Our target was a DUF4276 family protein, or possibly one domain of it. The site was a lysine-rich helical stretch and the strands beside it, and an 80-residue minibinder met it with its second and third helices. Everything I describe, structures and outcomes alike, was predicted by a model rather than measured.

Here is the target: MGYKALYIWVEGDNDLRFFENILKPLFEKKYNYVQIRKYKEKMKKEKIDNFLEGIKAKGDSYIFVGDINTHPCATAKKQELKRTYKKVDENRIVVVKKEIESWYLAGLDKKSSENLGARYLNDTDNIIKEQFNSMMPRKFDSRMDFMTEILKFFSIDIAKQKNESFKYFIEKYDC

And the starting binder: QRQQLQQFIQRRYQQLRRFLRRRRGRRNRDEEIAIRLLKRLLSMLEDGDDDEDDYEFFFRFFMFLVNRNPELARLFQQQQ

Computed backbone of the complex, before any changes:
Amino acid sequence: MGYKALYIWVEGDNDLRFFENILKPLFEKKYNYVQIRKYKEKMKKEKIDNFLEGIKAKGDSYIFVGDINTHPCATAKKQELKRTYKKVDENRIVVVKKEIESWYLAGLDKKSSENLGARYLNDTDNIIKEQFNSMMPRKFDSRMDFMTEILKFFSIDIAKQKNESFKYFIEKYDC
Amino acid sequence: QRQQLQQFIQRRYQQLRRFLRRRRGRRNRDEEIAIRLLKRLLSMLEDGDDDEDDYEFFFRFFMFLVNRNPELARLFQQQQ
């Protein structure tokens, strides 16, 4: 097998930023081409299905990432995604618990949290956007600025200890 | 140039559709995917979808299927 591509489908801009900065470099060790794509908001569901069909037909790989948000469990989220995107395979779906912001925060050790002016968290499994926003230090002009700085300090090993869905992702895809 | 490309894709779509209507029996996955890709390409051209990377993606996958499937390759080579 000469050329091998991986497409990682994510919900939005914050997810895209996280995957491009933290995870894409790890996959680039295994795949000739890695692209992170957004699937929510401005793209028709049928167009996403056409992408997935093409990826599978060529024998390339994909991962389809969704936030659990208010769903009661990962299975419920996966069922929603399968109803929305007819061509998505359940075994290629990864559910972030609770939202991508929890993966951002999971990578901060105590020193990094202090450097950023953020409260240290032992566990991020239950962090949602509202809690993330309330933790944002006043020295940052925007949520994007804070999230960008978090990525500079991010530790994969720390994040595996603090967020179970992140740990699951890393172990499942042998990052 | 967009108009010429749209006519080219439309022609390929009609050719494949006619071929699939005459074809009886077993389902061919490449053929089913190829016709959906042609429909997607047409929709993007009609709607003015300005993402050239997405268009290139779908066109490359269509050509990939044509090149690996002898019946599709034969069908479309006669229109060169």
């Amino acid at each position: 097998m000469g050329y091998k591509a991986l497409y990682i489908w994510v919900e939005g801009d914050n997810d895209l930023r996280f995957f491009e900065n933290i995870l894409k470099p790890l996959f680039e060790k295994k795949y000739n081409y890695v692209q992170i794509r957004k699937y929510k908001e401005k793209m028709k569901k049928e167009k996403i299905d056409n992408f997935l069909e093409g990826i599978k037909a060529k024998g390339d790989s994909y991962i389809f990432v969704g936030d659990i948000n208010t769903h009661p469990c990962a299975t419920a989220k996966k069922q929603e995604l399968k109803r929305t995107y007819k061509k998505v395979d359940e075994n290629r779906i990864v559910v972030v618990k609770k939202e991508i912001e929890s993966w951002y925060l999971a990578g901060l050790d105590k020193k990094s949290s202090e450097n950023l002016g953020a409260r240290y968290l032992n566990d991020t499994d239950n962090i949602i956007k509202e809690q993330f926003n309330s933790m944002m230090p006043r020295k940052f002009d925007s949520r994007m600025d804070f999230m960008t700085e978090i990525l500079k300090f991010f530790s994969i090993d720390i994040a595996k200890q603090k967020n179970e869905s992140f740990k699951y992702f890393i172990e499942k895809y042998d990052c | 140039q967009r108009q010429q490309l749209q006519q080219f894709i439309q022609r390929r779509y009609q050719q494949l559709r006619r071929f699939l209507r005459r074809r009886r029996g077993r389902r061919n996955r490449d053929e089913e995917i190829a016709i959906r890709l042609l429909k997607r390409l047409l929709s993007m051209l009609e709607d003015g979808d300005d993402d050239e990377d997405d268009y290139e993606f779908f066109f490359r996958f269509f050509m990939f299927l044509v090149n690996r499937n002898p019946e599709l390759a034969r069908l479309f080579q006669q229109q060169q």

## Step 1: Positions 36, 37 and 57

We began with R to Y at position 36, L to N at 37 and F to E at 57. The binder's R36 had formed a salt bridge with target E53, L37 had grazed target N50, and F57 had rested on target Y7, F51 and I55.

Compared with the starting design, this set was predicted to reduce affinity sharply. No reliable pose emerged. Putting a charge on a hydrophobic patch was a plausible cause, though any of the substitutions could have contributed.

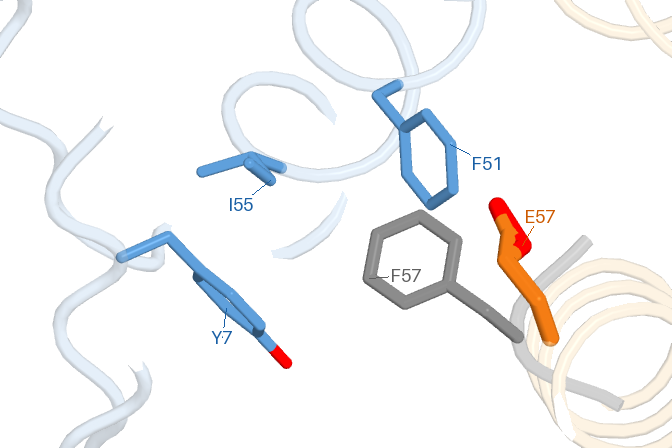
F to E at position 57, overlaid on the starting pose by target Y7, F51 and I55, with the old side chain gray, the new one orange and target residues blue. In every panel, a dashed line is a polar contact in that particular model; the text follows the consensus of the predictions, so the two can differ.

## Step 2: Position 65

Next came L to M at position 65, in the third helix, where leucine had just reached target A57.

The predicted outcome was essentially no change in affinity, so leucine stayed. Methionine sat more fully against A57, apparently an even trade between nonpolar side chains.

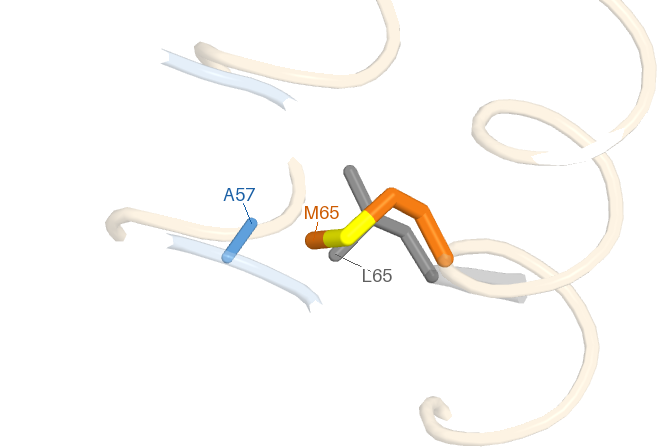
L to M at position 65, beside target A57.

## Step 3: Position 58

This was F to Y at position 58, whose ring had lain against target K47, N50 and F51.

With tyrosine in place, the binder fell far below the running best in the predictions, with no dependable pose. The added hydroxyl may have been hard to accommodate in a snug space.

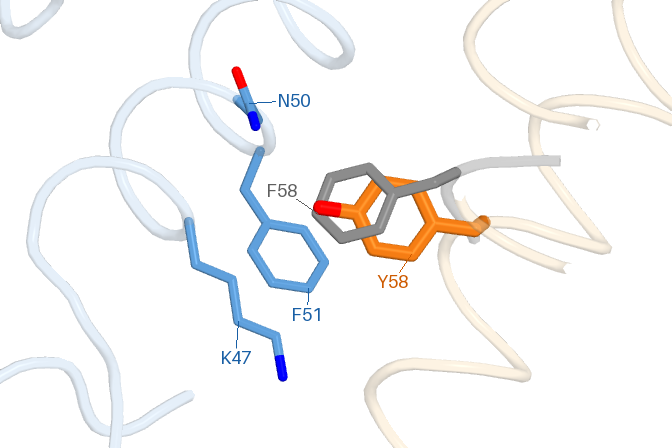
F to Y at position 58, with target K47, N50 and F51.

## Step 4: Position 64

Then came F to M at position 64, which had leaned on target K58.

Its predicted standing was about level with the running best, and phenylalanine stayed. Methionine kept the contact, suggesting that lysine's hydrocarbon stem did not need an aromatic partner.

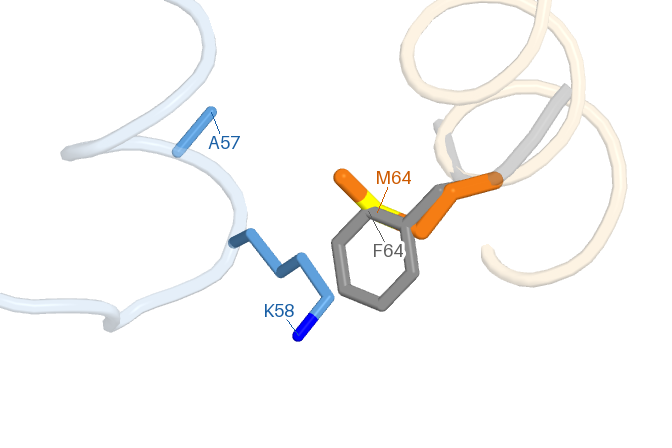
F to M at position 64, near target A57 and K58.

## Step 5: Position 33

In the second helix we had I to V at position 33, which had touched target E53.

With valine, predicted affinity stayed about where it was, and we kept isoleucine. Valine touched both E53 and A57 on the target, so a slightly smaller nonpolar group seemed sufficient.

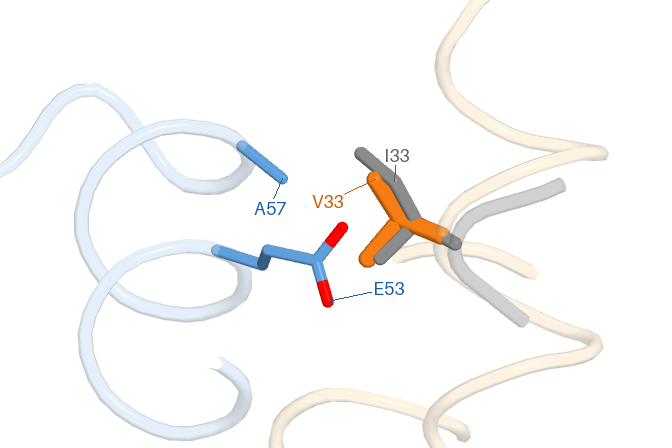
I to V at position 33, with target E53 and A57.

## Step 6: Positions 49, 57 and 58

This step combined D to Y at position 49, F to W at 57 and F to K at 58. The loop aspartate had paired with target K47, and both rings had met target F51 and its neighbors.

The combination was predicted to weaken binding greatly, and it gave no trustworthy pose. Trading an acid away and adding a lysine near target K47 probably hurt, but tryptophan's share was unknown.

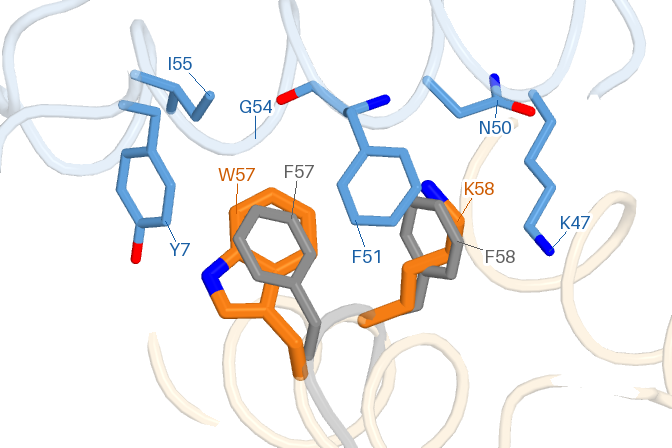
F to W at position 57 and F to K at 58, overlaid on the starting pose by target Y7, K47 and F51.

## Step 7: Position 65

We returned to the leucine bordering target A57, with L to K at position 65.

The predicted outcome was a large loss of affinity, without a settled pose. Since methionine had been tolerated, charge was the likely trouble, particularly on so positive a surface.

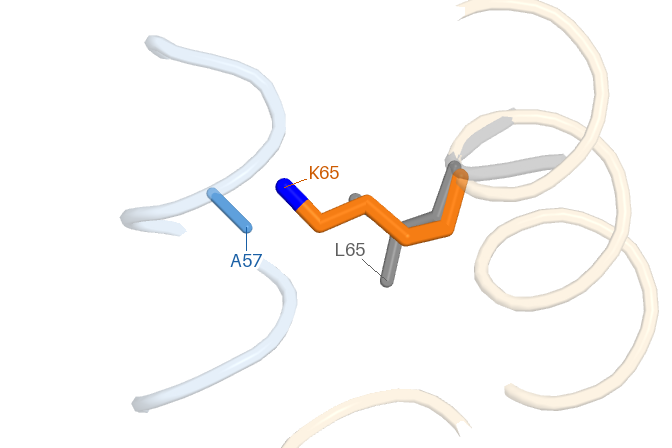
L to K at position 65, beside target A57.

## Step 8: Position 64

Now came F to D at position 64, the ring against target K58.

With aspartate in place, the binder was predicted to do far worse than the running best, and could not be placed reliably. You might expect an acid to suit a lysine, but this position seemed to need the nonpolar bulk of phenylalanine or methionine.

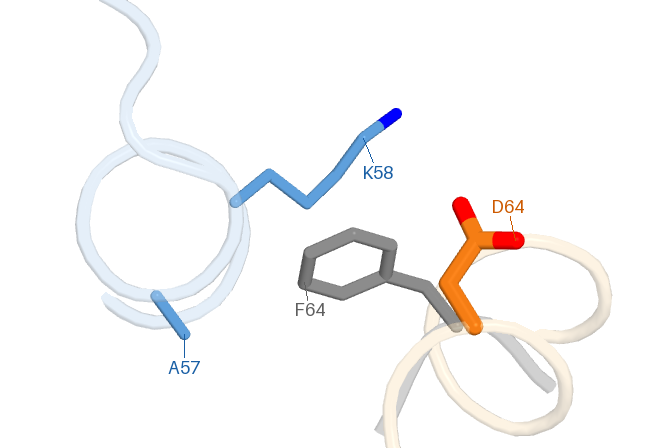
F to D at position 64, near target A57 and K58.

## Step 9: Positions 33, 49 and 58

Here we had I to L at position 33, D to E at 49 and F to Y at 58. The old residues had touched target E53, paired with target K47, and lain beside target F51, respectively.

The set's predicted standing was far below the running best, again with no firm pose. Tyrosine alone had done the same, so we learned little about its companions.

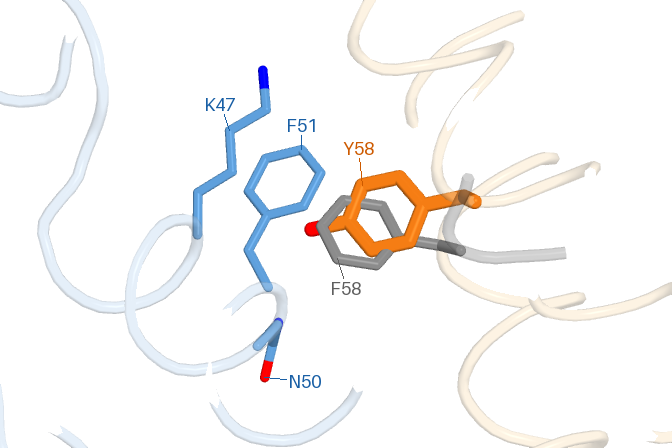
F to Y at position 58, with target K47, N50 and F51.

## Step 10: Position 60

Next was R to M at position 60, in the third helix, where arginine had made no lasting target contact.

With methionine, predicted affinity rose, and this became the running best. It brushed target Y7 and K58. The binder's F57 left target I55 and reached target Y33 and Q35, while binder D51 paired with target R37. Removing a positive charge near K58 may have let the helix settle closer to the strands.

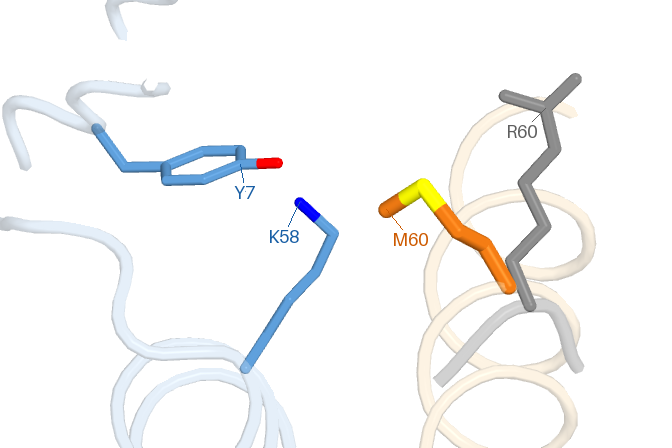
R to M at position 60, with target Y7 and K58.

## Step 11: Positions 57, 60 and 68

We then had F to I at position 57, M to F at 60 and R to Y at 68. The binder's F57 had covered target Y7, Y33, Q35 and F51, M60 had skimmed target Y7 and K58, and R68 had hydrogen-bonded to target A57's backbone.

Against the running best, these were predicted to cut affinity steeply. No convincing pose remained. Isoleucine may have covered too little of the aromatic patch, although it was never tested alone.

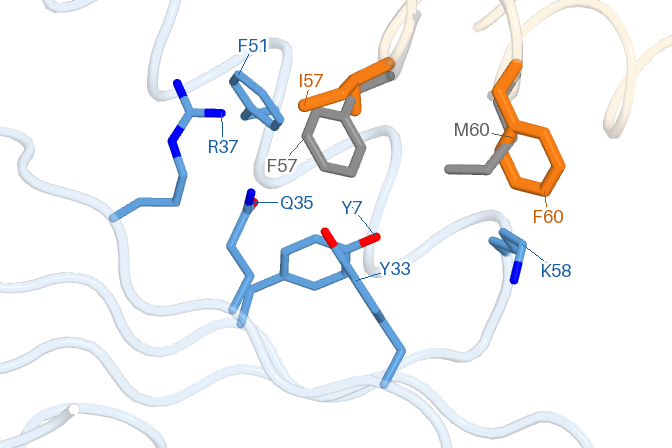
F to I at position 57 and M to F at 60, overlaid on the earlier pose by target Y7, Y33, F51 and K58.

## Step 12: Positions 41, 53 and 56

These substitutions were L to M at position 41, D to Q at 53 and E to Q at 56. None of the old residues had consistently touched the target.

The predicted outcome was a gain of affinity, and all three were carried forward. The binder's Q53 hydrogen-bonded to target Q35, and M60 settled onto target K58, though binder D51 lost its salt bridge. Glutamine's longer reach may have helped, but the credit belonged to the set.

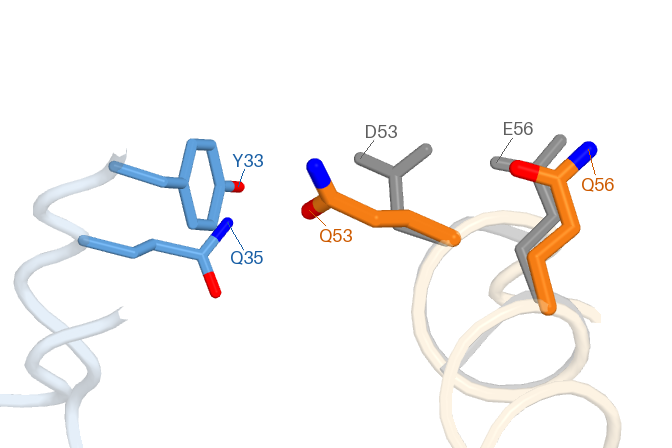
D to Q at position 53 and E to Q at 56, near target Y33 and Q35.

## Step 13: Positions 33, 40 and 58

This step brought I to M at position 33, R to G at 40 and F to Y at 58. Isoleucine had touched target E53, arginine had lain along target K47 and hydrogen-bonded to N50, and phenylalanine had met K47, N50 and F51.

With these in place, the binder underperformed the running best in the predictions. Methionine added target A57, while glycine made no steady contact. Tyrosine hydrogen-bonded to target K47's backbone but lost F51. Removing arginine perhaps made room for the hydroxyl, at the cost of packing.

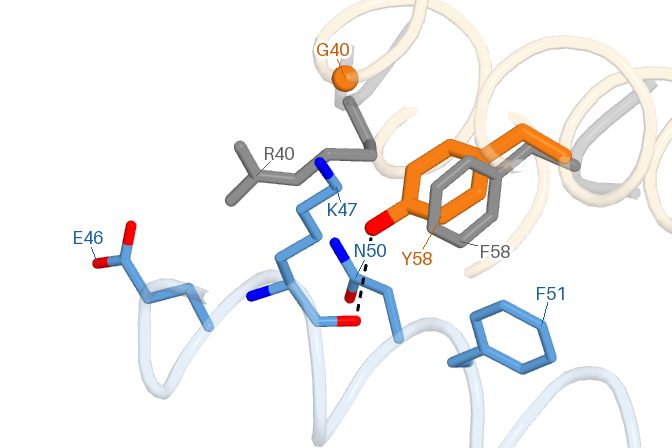
F to Y at position 58 and R to G at 40, with target K47, N50 and F51.

## Step 14: Positions 5, 15 and 30

Then came L to R at position 5 and Q to D at 15, in the first helix, with D to R at 30, in the second. None had held a target contact.

The set's predicted standing was above the running best, which it replaced. The new residues made no steady target contacts either, and binder R68 lost its hydrogen bond. The contacts did not explain this gain.

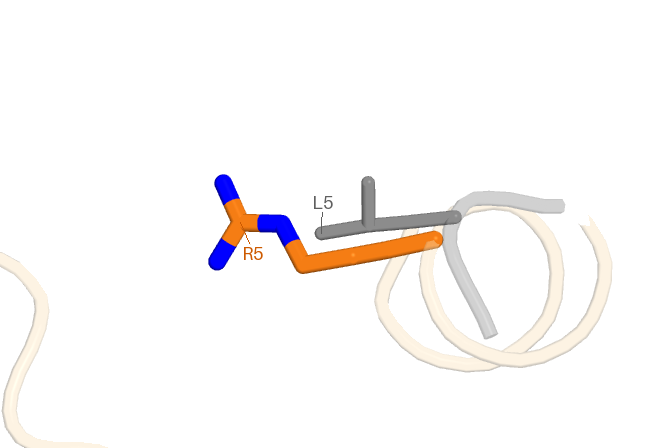
L to R at position 5, with no target residue close enough to draw.

## Step 15: Positions 33, 37 and 43

Here we had I to Q at position 33, L to F at 37 and S to R at 43. Isoleucine had touched target E53, leucine had grazed target N50, and serine had had no regular partner.

With these substitutions, predicted affinity fell a long way. Glutamine only skimmed target A57, F37 pressed on target N50 and G54, and the pose shifted. Despite new contacts elsewhere, binder R40 lost target K47, and binder D47 lost target K44. The larger ring may have acted as a wedge.

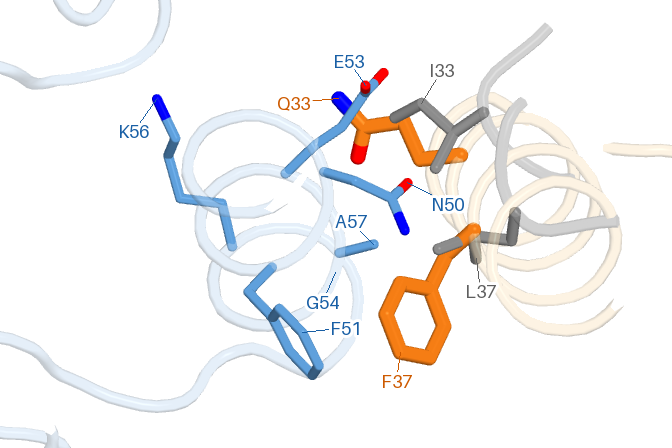
L to F at position 37 and I to Q at 33, near target N50, E53, G54 and A57.

## Step 16: Positions 31, 37 and 62

This step joined E to D at position 31, L to F at 37 and F to Y at 62. Only the leucine had touched the target, lightly, at N50.

Compared with the running best, the set was predicted to reduce affinity markedly. The binder's F37 met target N50, F51 and G54, the pose shifted, and the same contacts with target K47 and K44 disappeared. Seeing this with different companions strengthened the case against the ring, without isolating it.

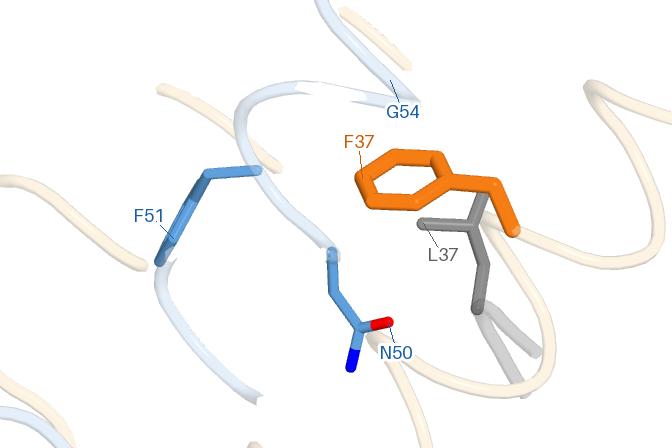
L to F at position 37, with target N50, F51 and G54.

## The resulting design

The overall best came from step 14, carrying the substitutions of steps 10, 12 and 14. It had a confidently modelled interface and was predicted to bind far better than the start.

Its sequence was: QRQQRQQFIQRRYQDLRRFLRRRRGRRNRREEIAIRLLKRMLSMLEDGDDDEQDYQFFFMFFMFLVNRNPELARLFQQQQ

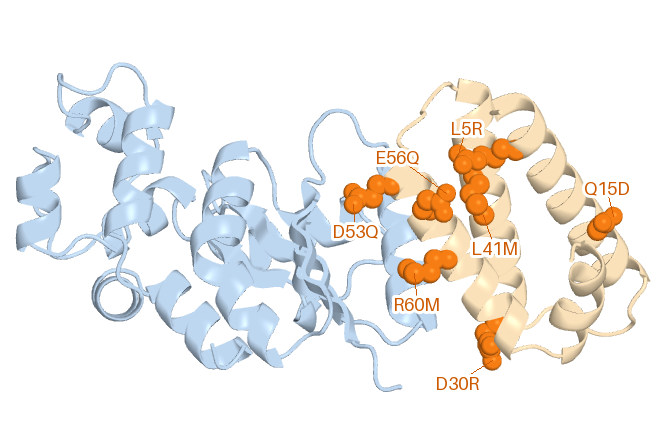
The final complex, with the target pale blue, the binder pale orange and side chains that differ from the start as orange spheres.

So what did this target want? The predictions favored a nonpolar face on the binder's third helix, with phenylalanines at 57, 58 and 61 around target F51. They favored methionine over arginine at 60, phenylalanine or methionine at 64, and leucine or methionine at 65. Isoleucine or valine suited 33.

Around that core, the favored design kept binder acids at 47, 49 and 54 facing target K44, K47 and R37, arginines at 36 and 40 facing target E53 and N50, and glutamine at 53 reaching target Q35.

The predictions argued against aspartate at 64, lysine at 65 and tyrosine at 58. Less certainly, because those substitutions came in sets, they argued against replacing the binder's F57 or putting a bulky ring at 37.